Scientist: The starting design is a nanobody against a bacterial phosphoesterase. How does it sit?

Target: MKAGILSDSHDNAAAVASALERFRAEGVGVILHLGDVCTPSVLAGYRETGIPFLAVFGNNDYDRGGLQEATGGAFRQGPRIEEVAGRKVLMAHTFEELQPELSGRGRFDLVLFGHTHRPLTMRVGKALVLNPGESCGFLRGKHTCAIVDLDTMEPRILELPVAEASPSPASARSPGDSRRM

Starting design: QVQLVESGGGLVQAGDSLTLSCAASGRTFNIFAYGWFRQHPGKEREFVASILIVDDSTYYADSVKGRFTISRDDVKNMVYLQMNSLKPEDTAVYYCAANSRLEGPDRPESYDYWGQGTQVTVSS

Folding the sequences together gives this model.
């Protein structure tokens, strides 16, 4: 099974749509969103994929009720622990939220975070630590997501083709947004 | 194999500033965090500061908060400790350490690699 991973969408509906199209084309079996969607309508196309959707809230996800309604209750406050295709997955929007679970006796195969807008893959022991980067493209100038093959634990960071549009000024920008406290 | 070499220690007066440097070499691609620890004469090593590679978040012992700053340079593979407003109580051997585990950025038992140490002496 492949997991499709994205984060920090910041109201860029075209970027999310591009990620969803790529995930469908790659045969992704689960979608993991690491937060900062922000507006629920950004997720409008996910249901047509038929792919299960799991998410955590980011620091700019102020319309939590709307996000739950749009996804049938797919969001949790991080840290979030899931078993996916026999792999133990730990996910949160910030790495700081992960720390209490990493200090326990829990053993994780996949450790996911966003917030920094910077793509990252790192192996620490058996764990793959991954940040998919920003889907929005506002801080780094590139739209990224990730695919992990959960059978092999091989990651791919993917650059998405997105028609460039002006970013929403709401709580979109991260990091450095005054609402990011 | 990771090698850590500290430099920049010495004798200074109370109130002075000093910058310690740590050169990291070898297989650093799986290092989760770098830390600074210190050992006072006759005491166990104690935590001073650490920085996580994943997000550059930093942690400090209460005794040094606001006076010391940890930083790193990815290109040079260097870790720094800026020490301001030094006190006689800061006199110790300072160690750079590397953590290749996914936990314990403030715990010495989580650090797998250690430098040889550099002496800092603060006179009144």
């Amino acid at each position: 099974m492949k997991a499709g991973i994205l984060s920090d969408s910041h109201d860029n509906a075209a970027a999310v749509a591009s990620a969803l199209e790529r995930f469908r084309a790659e045969g992704v079996g689960v979608i993991l969103h690491l937060g900062d969607v922000c507006t629920p309508s950004v997720l409008a196309g996910y249901r047509e994929t038929g792919i299960p959707f799991l998410a955590v809230f980011g620091n700019n996800d102020y319309d939590r009720g709307g996000l739950q309604e749009a996804t049938g209750g797919a969001f949790r406050q991080g840290p979030r622990i899931e078993e996916v295709a026999g792999r133990k997955v730990l996910m949160a929007h910030t790495f700081e939220e992960l720390q209490p679970e990493l200090s326990g006796r829990g053993r994780f195969d996949l450790v996911l975070f966003g917030h920094t807008h910077r793509p990252l893959t790192m192996r620490v022991g058996k764990a793959l630590v991954l940040n998919p980067g920003e889907s929005c493209g506002f801080l780094r100038g590139k739209h990224t997501c990730a695919i992990v093959d959960l059978d092999t634990m091989e990651p791919r960071i993917l650059e998405l083709p997105v028609a460039e549009a002006s970013p929403s000024p709401a709580s979109a920008r991260s990091p450095g947004d005054s609402r990011r406290m | 194999q990771v090698q850590l070499v500290e430099s920049g220690g010495g004798l200074v007066q109370a109130g002075d500033s000093l910058t310690l440097s740590c050169a990291a070499s070898g297989r650093t691609f799986n290092i989760f965090a770098y830390g600074w620890f210190r050992q006072h004469p006759g005491k166990e090593r104690e935590f001073v500061a650490s920085i996580l590679i994943v997000d550059d978040s930093t942690y400090y012992a209460d005794s040094v908060k606001g006076r010391f700053t940890i930083s790193r340079d990815d290109v040079k593979n260097m870790v720094y400790l800026q020490m301001n407003s030094l006190k006689p109580e800061d006199t110790a051997v300072y160690y750079c350490a590397a953590n290749s585990r996914l936990e314990g950025p403030d715990r010495p038992e989580s650090y797998d690699y250690w430098g040889q140490g550099t002496q800092v002496t603060v006179s009144s």

Colleague: Structures and binding outcomes here are all computed, not measured. Numbering is sequential along each chain, not by antibody convention. The binder's CDR1 and CDR2 cover the target's Phe95, Phe113 and Met122, with polar links to Arg118 and Gln99. CDR3 rests on the target's Leu102, Ser103, Val111, Val124 and Val129.

Scientist: Take Val54 to Trp, Arg101 to Leu, Leu102 to Phe and Glu103 to Tyr. Val54 packs against target Phe95, Phe113 and Met122, Arg101 grazes Val124, our Leu102 meets the target's leucine and valines, and Glu103 rests on Ser103. Does this improve predicted binding?

Colleague: No, a large regression, with no reliable pose. Three new aromatic rings may overcrowd the interface.

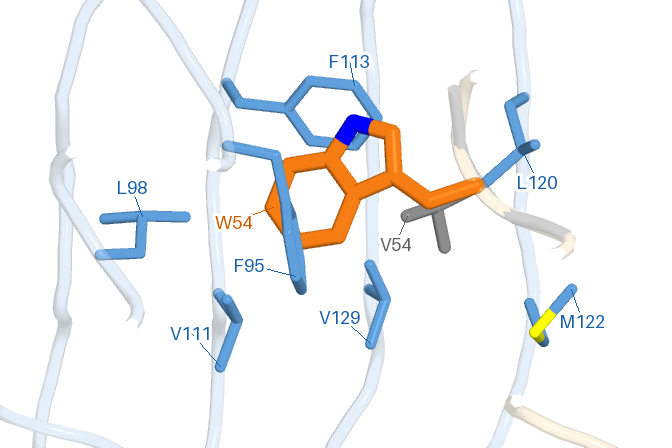
Val54 to Trp, overlaid on the earlier pose near target Phe95, Phe113 and Met122, with old side chain gray, new orange and target blue. Each close-up shows one of several predicted models, with close polar atoms joined by dashes; the description keeps to bonds found in a majority of the models.

Scientist: Should I expect a boost from Phe32 to Trp, Ser100 to Arg, Leu102 to Ile and Glu103 to Leu? Phe32 lies against target Phe95, Ser100 brushes Val124, and the others sit as before.

Colleague: No, expect a steep decline. No dependable complex emerges, so contacts cannot single out a cause.

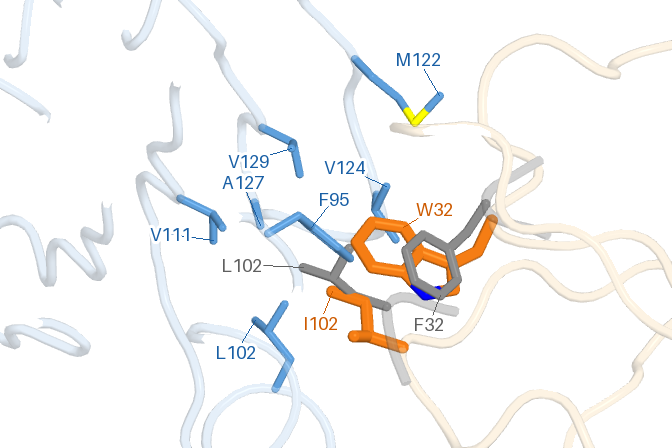
Leu102 to Ile and Phe32 to Trp near target Phe95, Leu102 and Val124.

Scientist: Do Phe29 to Arg, Phe32 to Leu, Asp55 to Arg and Asp56 to Leu make a better binder? The phenylalanines respectively graze target Met122 and cover Phe95. Asp55 skims Phe95, Thr116 and Arg118, and Asp56 salt-bridges Arg118.

Colleague: No, a far worse one is predicted, without a settled pose. Replacing two acids and adding positive charge beside target Arg118 plausibly hurts.

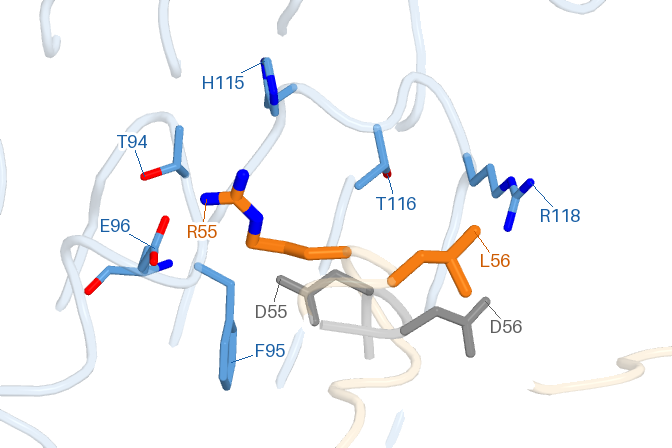
Asp55 to Arg and Asp56 to Leu near target Phe95, Thr116 and Arg118.

Scientist: Are Val54 to Met and Arg107 to Ser an improvement? Val54 occupies the target's Phe95 patch, while Arg107 hardly reaches Ser103.

Colleague: No, a large predicted regression, with the placement uncertain. Methionine is hydrophobic too, but perhaps this spot needs valine's compact shape.

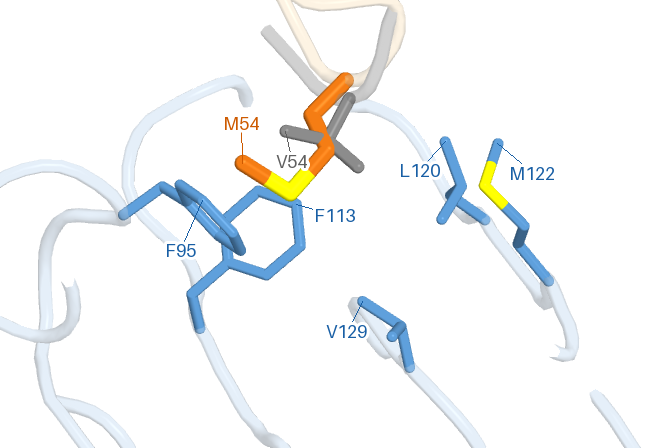
Val54 to Met, overlaid on the earlier pose near target Phe95, Phe113 and Met122.

Scientist: Should Gly104 to Ser and Pro105 to Val boost binding? Gly104 has no stable partner, and Pro105 grazes target Gln99.

Colleague: No, expect a decline. Ser104 skims target Leu102, Val105 holds nothing, and Phe32 gains Val124. These contacts don't explain the loss. The starting design remains the working design.

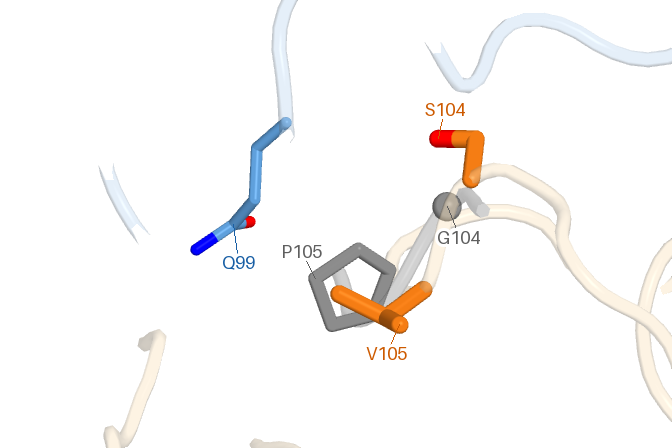
Gly104 to Ser and Pro105 to Val near target Gln99.

Scientist: Do Phe32 to Pro and Ser100 to Val make it better? The old residues contact target Phe95 and, faintly, Val124.

Colleague: Yes, they are predicted to, and this becomes the working design. Pro32 packs on target Met122 and Val124, while Val100 still only brushes Val124. Asp55 settles against Phe95, and Ile53 and Val54 loosen from Met122. Proline's small, rigid ring may suit this nonpolar strand, though either substitution could contribute.

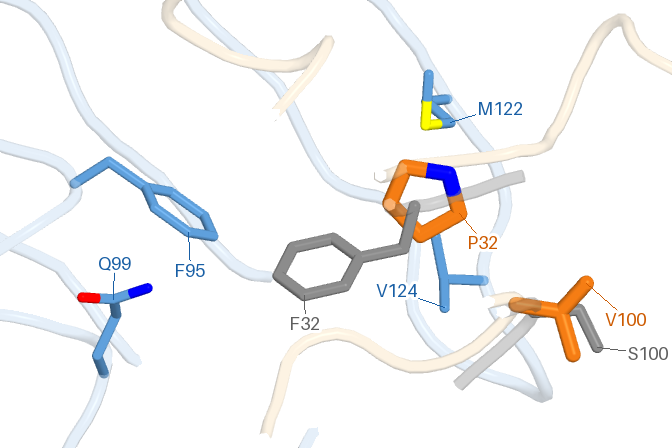
Phe32 to Pro and Ser100 to Val near target Phe95, Met122 and Val124.

Scientist: Are Leu52 to Arg, Asn99 to Leu, Glu103 to Leu and Gly104 to Thr an improvement? Leu52 leans on target Phe95 and Glu103 on Ser103; the others lack steady contacts.

Colleague: Yes, a predicted improvement, and all are kept. Arg52 retains target Phe95, salt-bridges Glu96 and hydrogen-bonds to Gln99. Thr104 hydrogen-bonds to Ser103, Leu103 makes only glancing contacts, and Leu99 none that last. Val54 gains Leu120 and Met122, and Tyr59 switches its hydrogen bond from Gln99 to Glu96. Arginine plausibly suits this helix, offering a nonpolar stem to the ring and a charged tip to the acid.

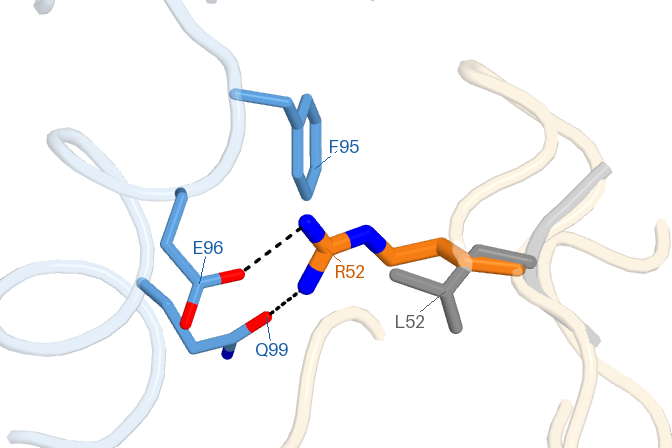
Leu52 to Arg near target Phe95, Glu96 and Gln99.

Scientist: Should I expect a boost from Pro32 to Arg and Val54 to Pro? Pro32 covers target Met122 and Val124; Val54 covers Phe95, Leu120 and Met122.

Colleague: No, expect a sharp decline, with no trustworthy pose. Arginine would bring charge to a nonpolar surface, and proline may distort CDR2.

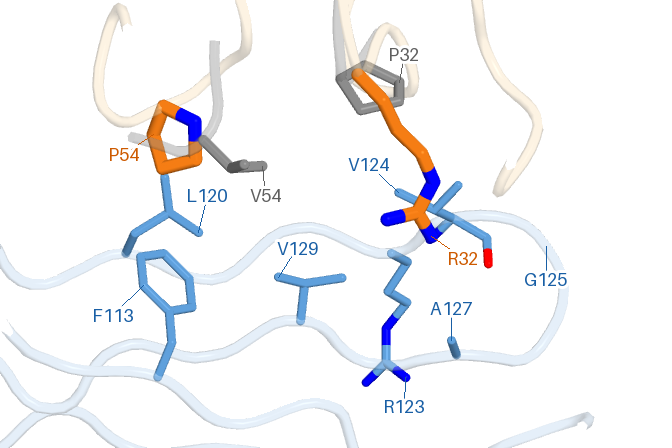
Val54 to Pro and Pro32 to Arg, overlaid on the earlier pose near target Phe113, Leu120 and Val124.

Scientist: Do Phe29 to Ile and Leu102 to Glu make a better binder? Phe29 grazes target Met122. Our Leu102 packs against target Leu102, Val124 and Val129, with a backbone hydrogen bond to Gln99.

Colleague: No, a worse one is predicted. Ile29 still grazes Met122. Glu102 trades those contacts for a salt bridge with target Arg105, which our Arg101 also approaches, and Thr104 loses its bond. Val54 gains Phe113 and Leu103 gains target Leu102, but the lost leucine packing probably matters more.

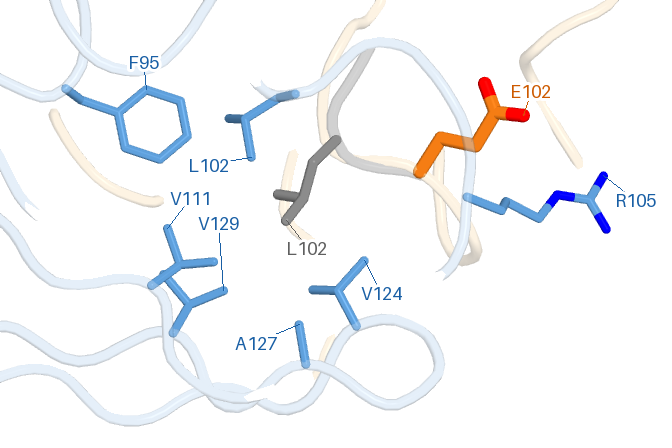
Leu102 to Glu near target Leu102, Arg105, Val124 and Val129.

Scientist: Are Phe29 to Ser and Asp106 to Thr an improvement? Phe29 has just that light contact, and Asp106 no steady one.

Colleague: Yes, a predicted improvement, and both carry forward. Ser29 skims target Met122, Thr106 holds nothing, and Thr104 loses its bond to Ser103. The contacts leave the gain unexplained.

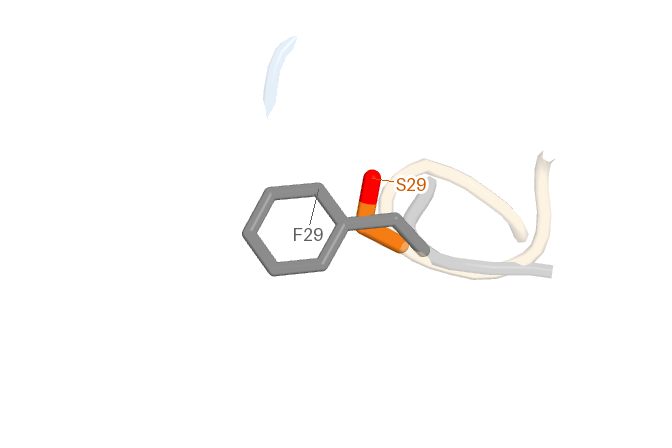
Phe29 to Ser, with no target residue close enough to draw.

Scientist: Should Ser29 to Lys and Ile53 to Pro boost binding? Both old residues brush target Met122, and Ile53 also skims Arg118 and Leu120.

Colleague: No, expect a large decline, with no clear placement. Proline restricts the backbone and removes its hydrogen-bond donor, which could upset CDR2, though lysine may share the blame.

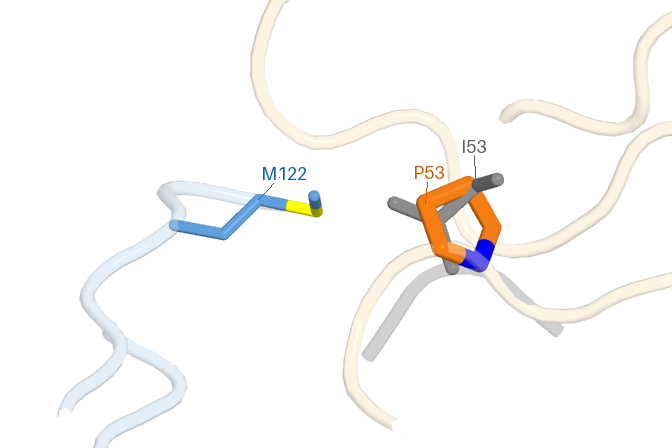
Ile53 to Pro, overlaid on the earlier pose near target Met122.

Scientist: Do Ile31 to Thr, Ser57 to Ala, Pro105 to Val and Ser110 to Asn make it better? Ile31 grazes target Met122; the rest have no lasting partners.

Colleague: Yes, they are predicted to, and all join the working design. The new residues touch as little as the old. Thr104 regains target Ser103, while Arg52 releases Gln99. The benefit may be indirect, through loop shape. Val105 also appeared in a losing design, so its effect is unclear.

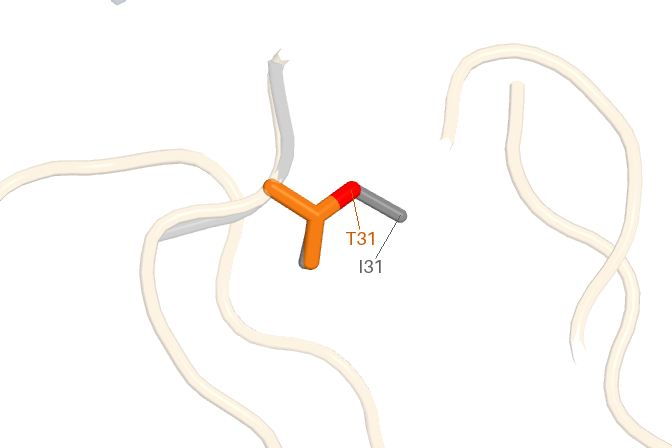
Ile31 to Thr, with no target residue near enough to show.

Scientist: Are Arg52 to Lys and Leu102 to Ile an improvement? Arg52 holds target Phe95 and Glu96, and our Leu102 keeps its hydrophobic cluster and bond to Gln99.

Colleague: No, a large predicted regression. Lys52 merely brushes target Gln99. Ile102 packs against target Phe95, Leu102 and Val124, but gives up Val129 and the backbone bond. Val54 loses Phe113 and Leu120, and Tyr59 loses Glu96. Matching charge and size is apparently not enough: lysine lacks arginine's broad tip, and isoleucine branches closer to the backbone.

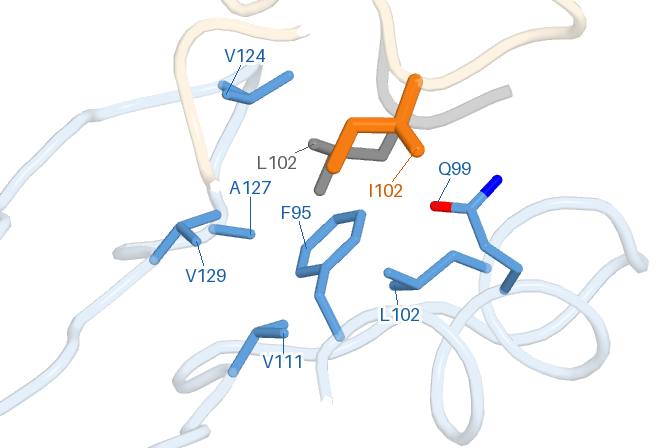
Leu102 to Ile near target Phe95, Leu102, Val124 and Val129.

Scientist: Should I expect a boost from Ile53 to Pro, Tyr59 to Arg, Leu102 to Tyr and Leu103 to Ser? Ile53 now has a backbone hydrogen bond to target Arg118, Tyr59 bonds to Glu96, our Leu102 sits as before, and Leu103 skims the helix around Ser103.

Colleague: No, expect a steep decline and no convincing pose. Several anchors change together, so the cause is unresolved.

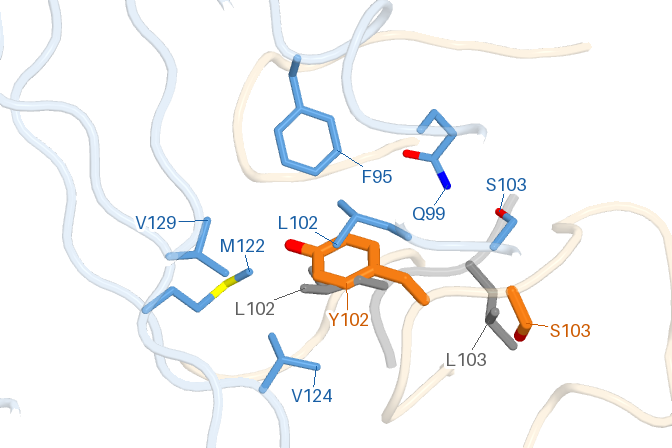
Leu102 to Tyr and Leu103 to Ser near target Gln99, Leu102, Ser103 and Val124.

Scientist: Do Ser29 to Thr, Pro32 to Asn, Tyr59 to His and Arg101 to His make a better binder? Pro32 covers target Met122 and Val124, which Ser29 and Arg101 respectively graze, and Tyr59 bonds to Glu96.

Colleague: No, a far worse one is predicted. All four new residues make only faint contacts. Ile53 and Val54 lose their backbone bonds to target Arg118, and Val54 loses Leu120, though Arg52 gains Gln99, Ile53 Met122 and Leu103 Ser103. Asparagine is probably too polar for proline's spot, and histidine may be too short to replace tyrosine.

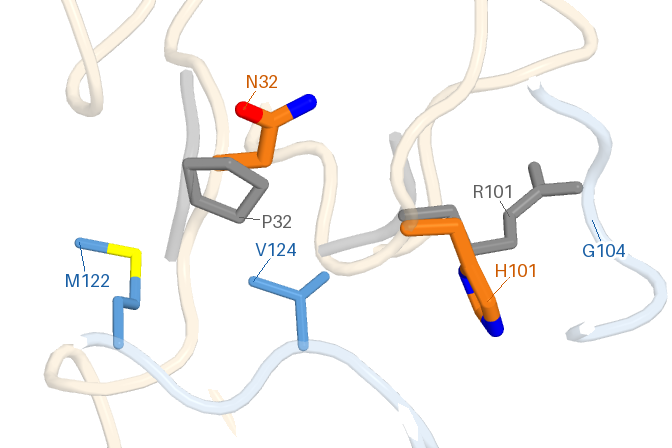
Pro32 to Asn and Arg101 to His near target Met122 and Val124.

Scientist: Which design comes out best?

Colleague: The working design completed by Thr31, Ala57, Val105 and Asn110. Its modelled interface is confident, and its predicted binding far exceeds the starting design's.

Final design: QVQLVESGGGLVQAGDSLTLSCAASGRTSNTPAYGWFRQHPGKEREFVASIRIVDDATYYADSVKGRFTISRDDVKNMVYLQMNSLKPEDTAVYYCAALVRLLTVTRPENYDYWGQGTQVTVSS

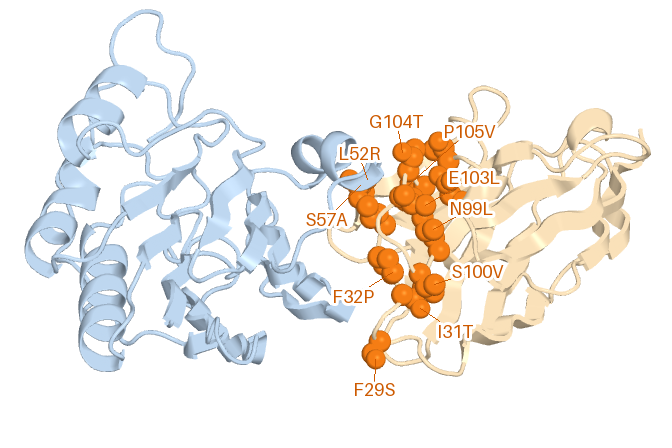
The final complex, target pale blue and binder pale orange, with side chains that differ from the start as orange spheres.

Scientist: What does this target want from a binder?

Colleague: The predictions favor compact nonpolar side chains on its hydrophobic face: Pro32 on target Met122 and Val124, Val54 on Phe95, Phe113, Leu120 and Met122, and our Leu102 on the target's Leu102, Val124 and Val129. Asp55 adds packing against Phe95 and Phe113.

Around that, they favor matched polar partners: Arg52 and Tyr59 for target Glu96, Thr104 for Ser103, and Asp56 plus the backbone at 53 and 54 for Arg118. Our framework Arg72 already lies near Arg118, so more positive charge there looks risky.

They disfavor proline at 53, polar side chains at 32, lysine at 52, and every tested replacement of the binder's Val54 or Leu102. Since substitutions always come in groups, these preferences remain inferences.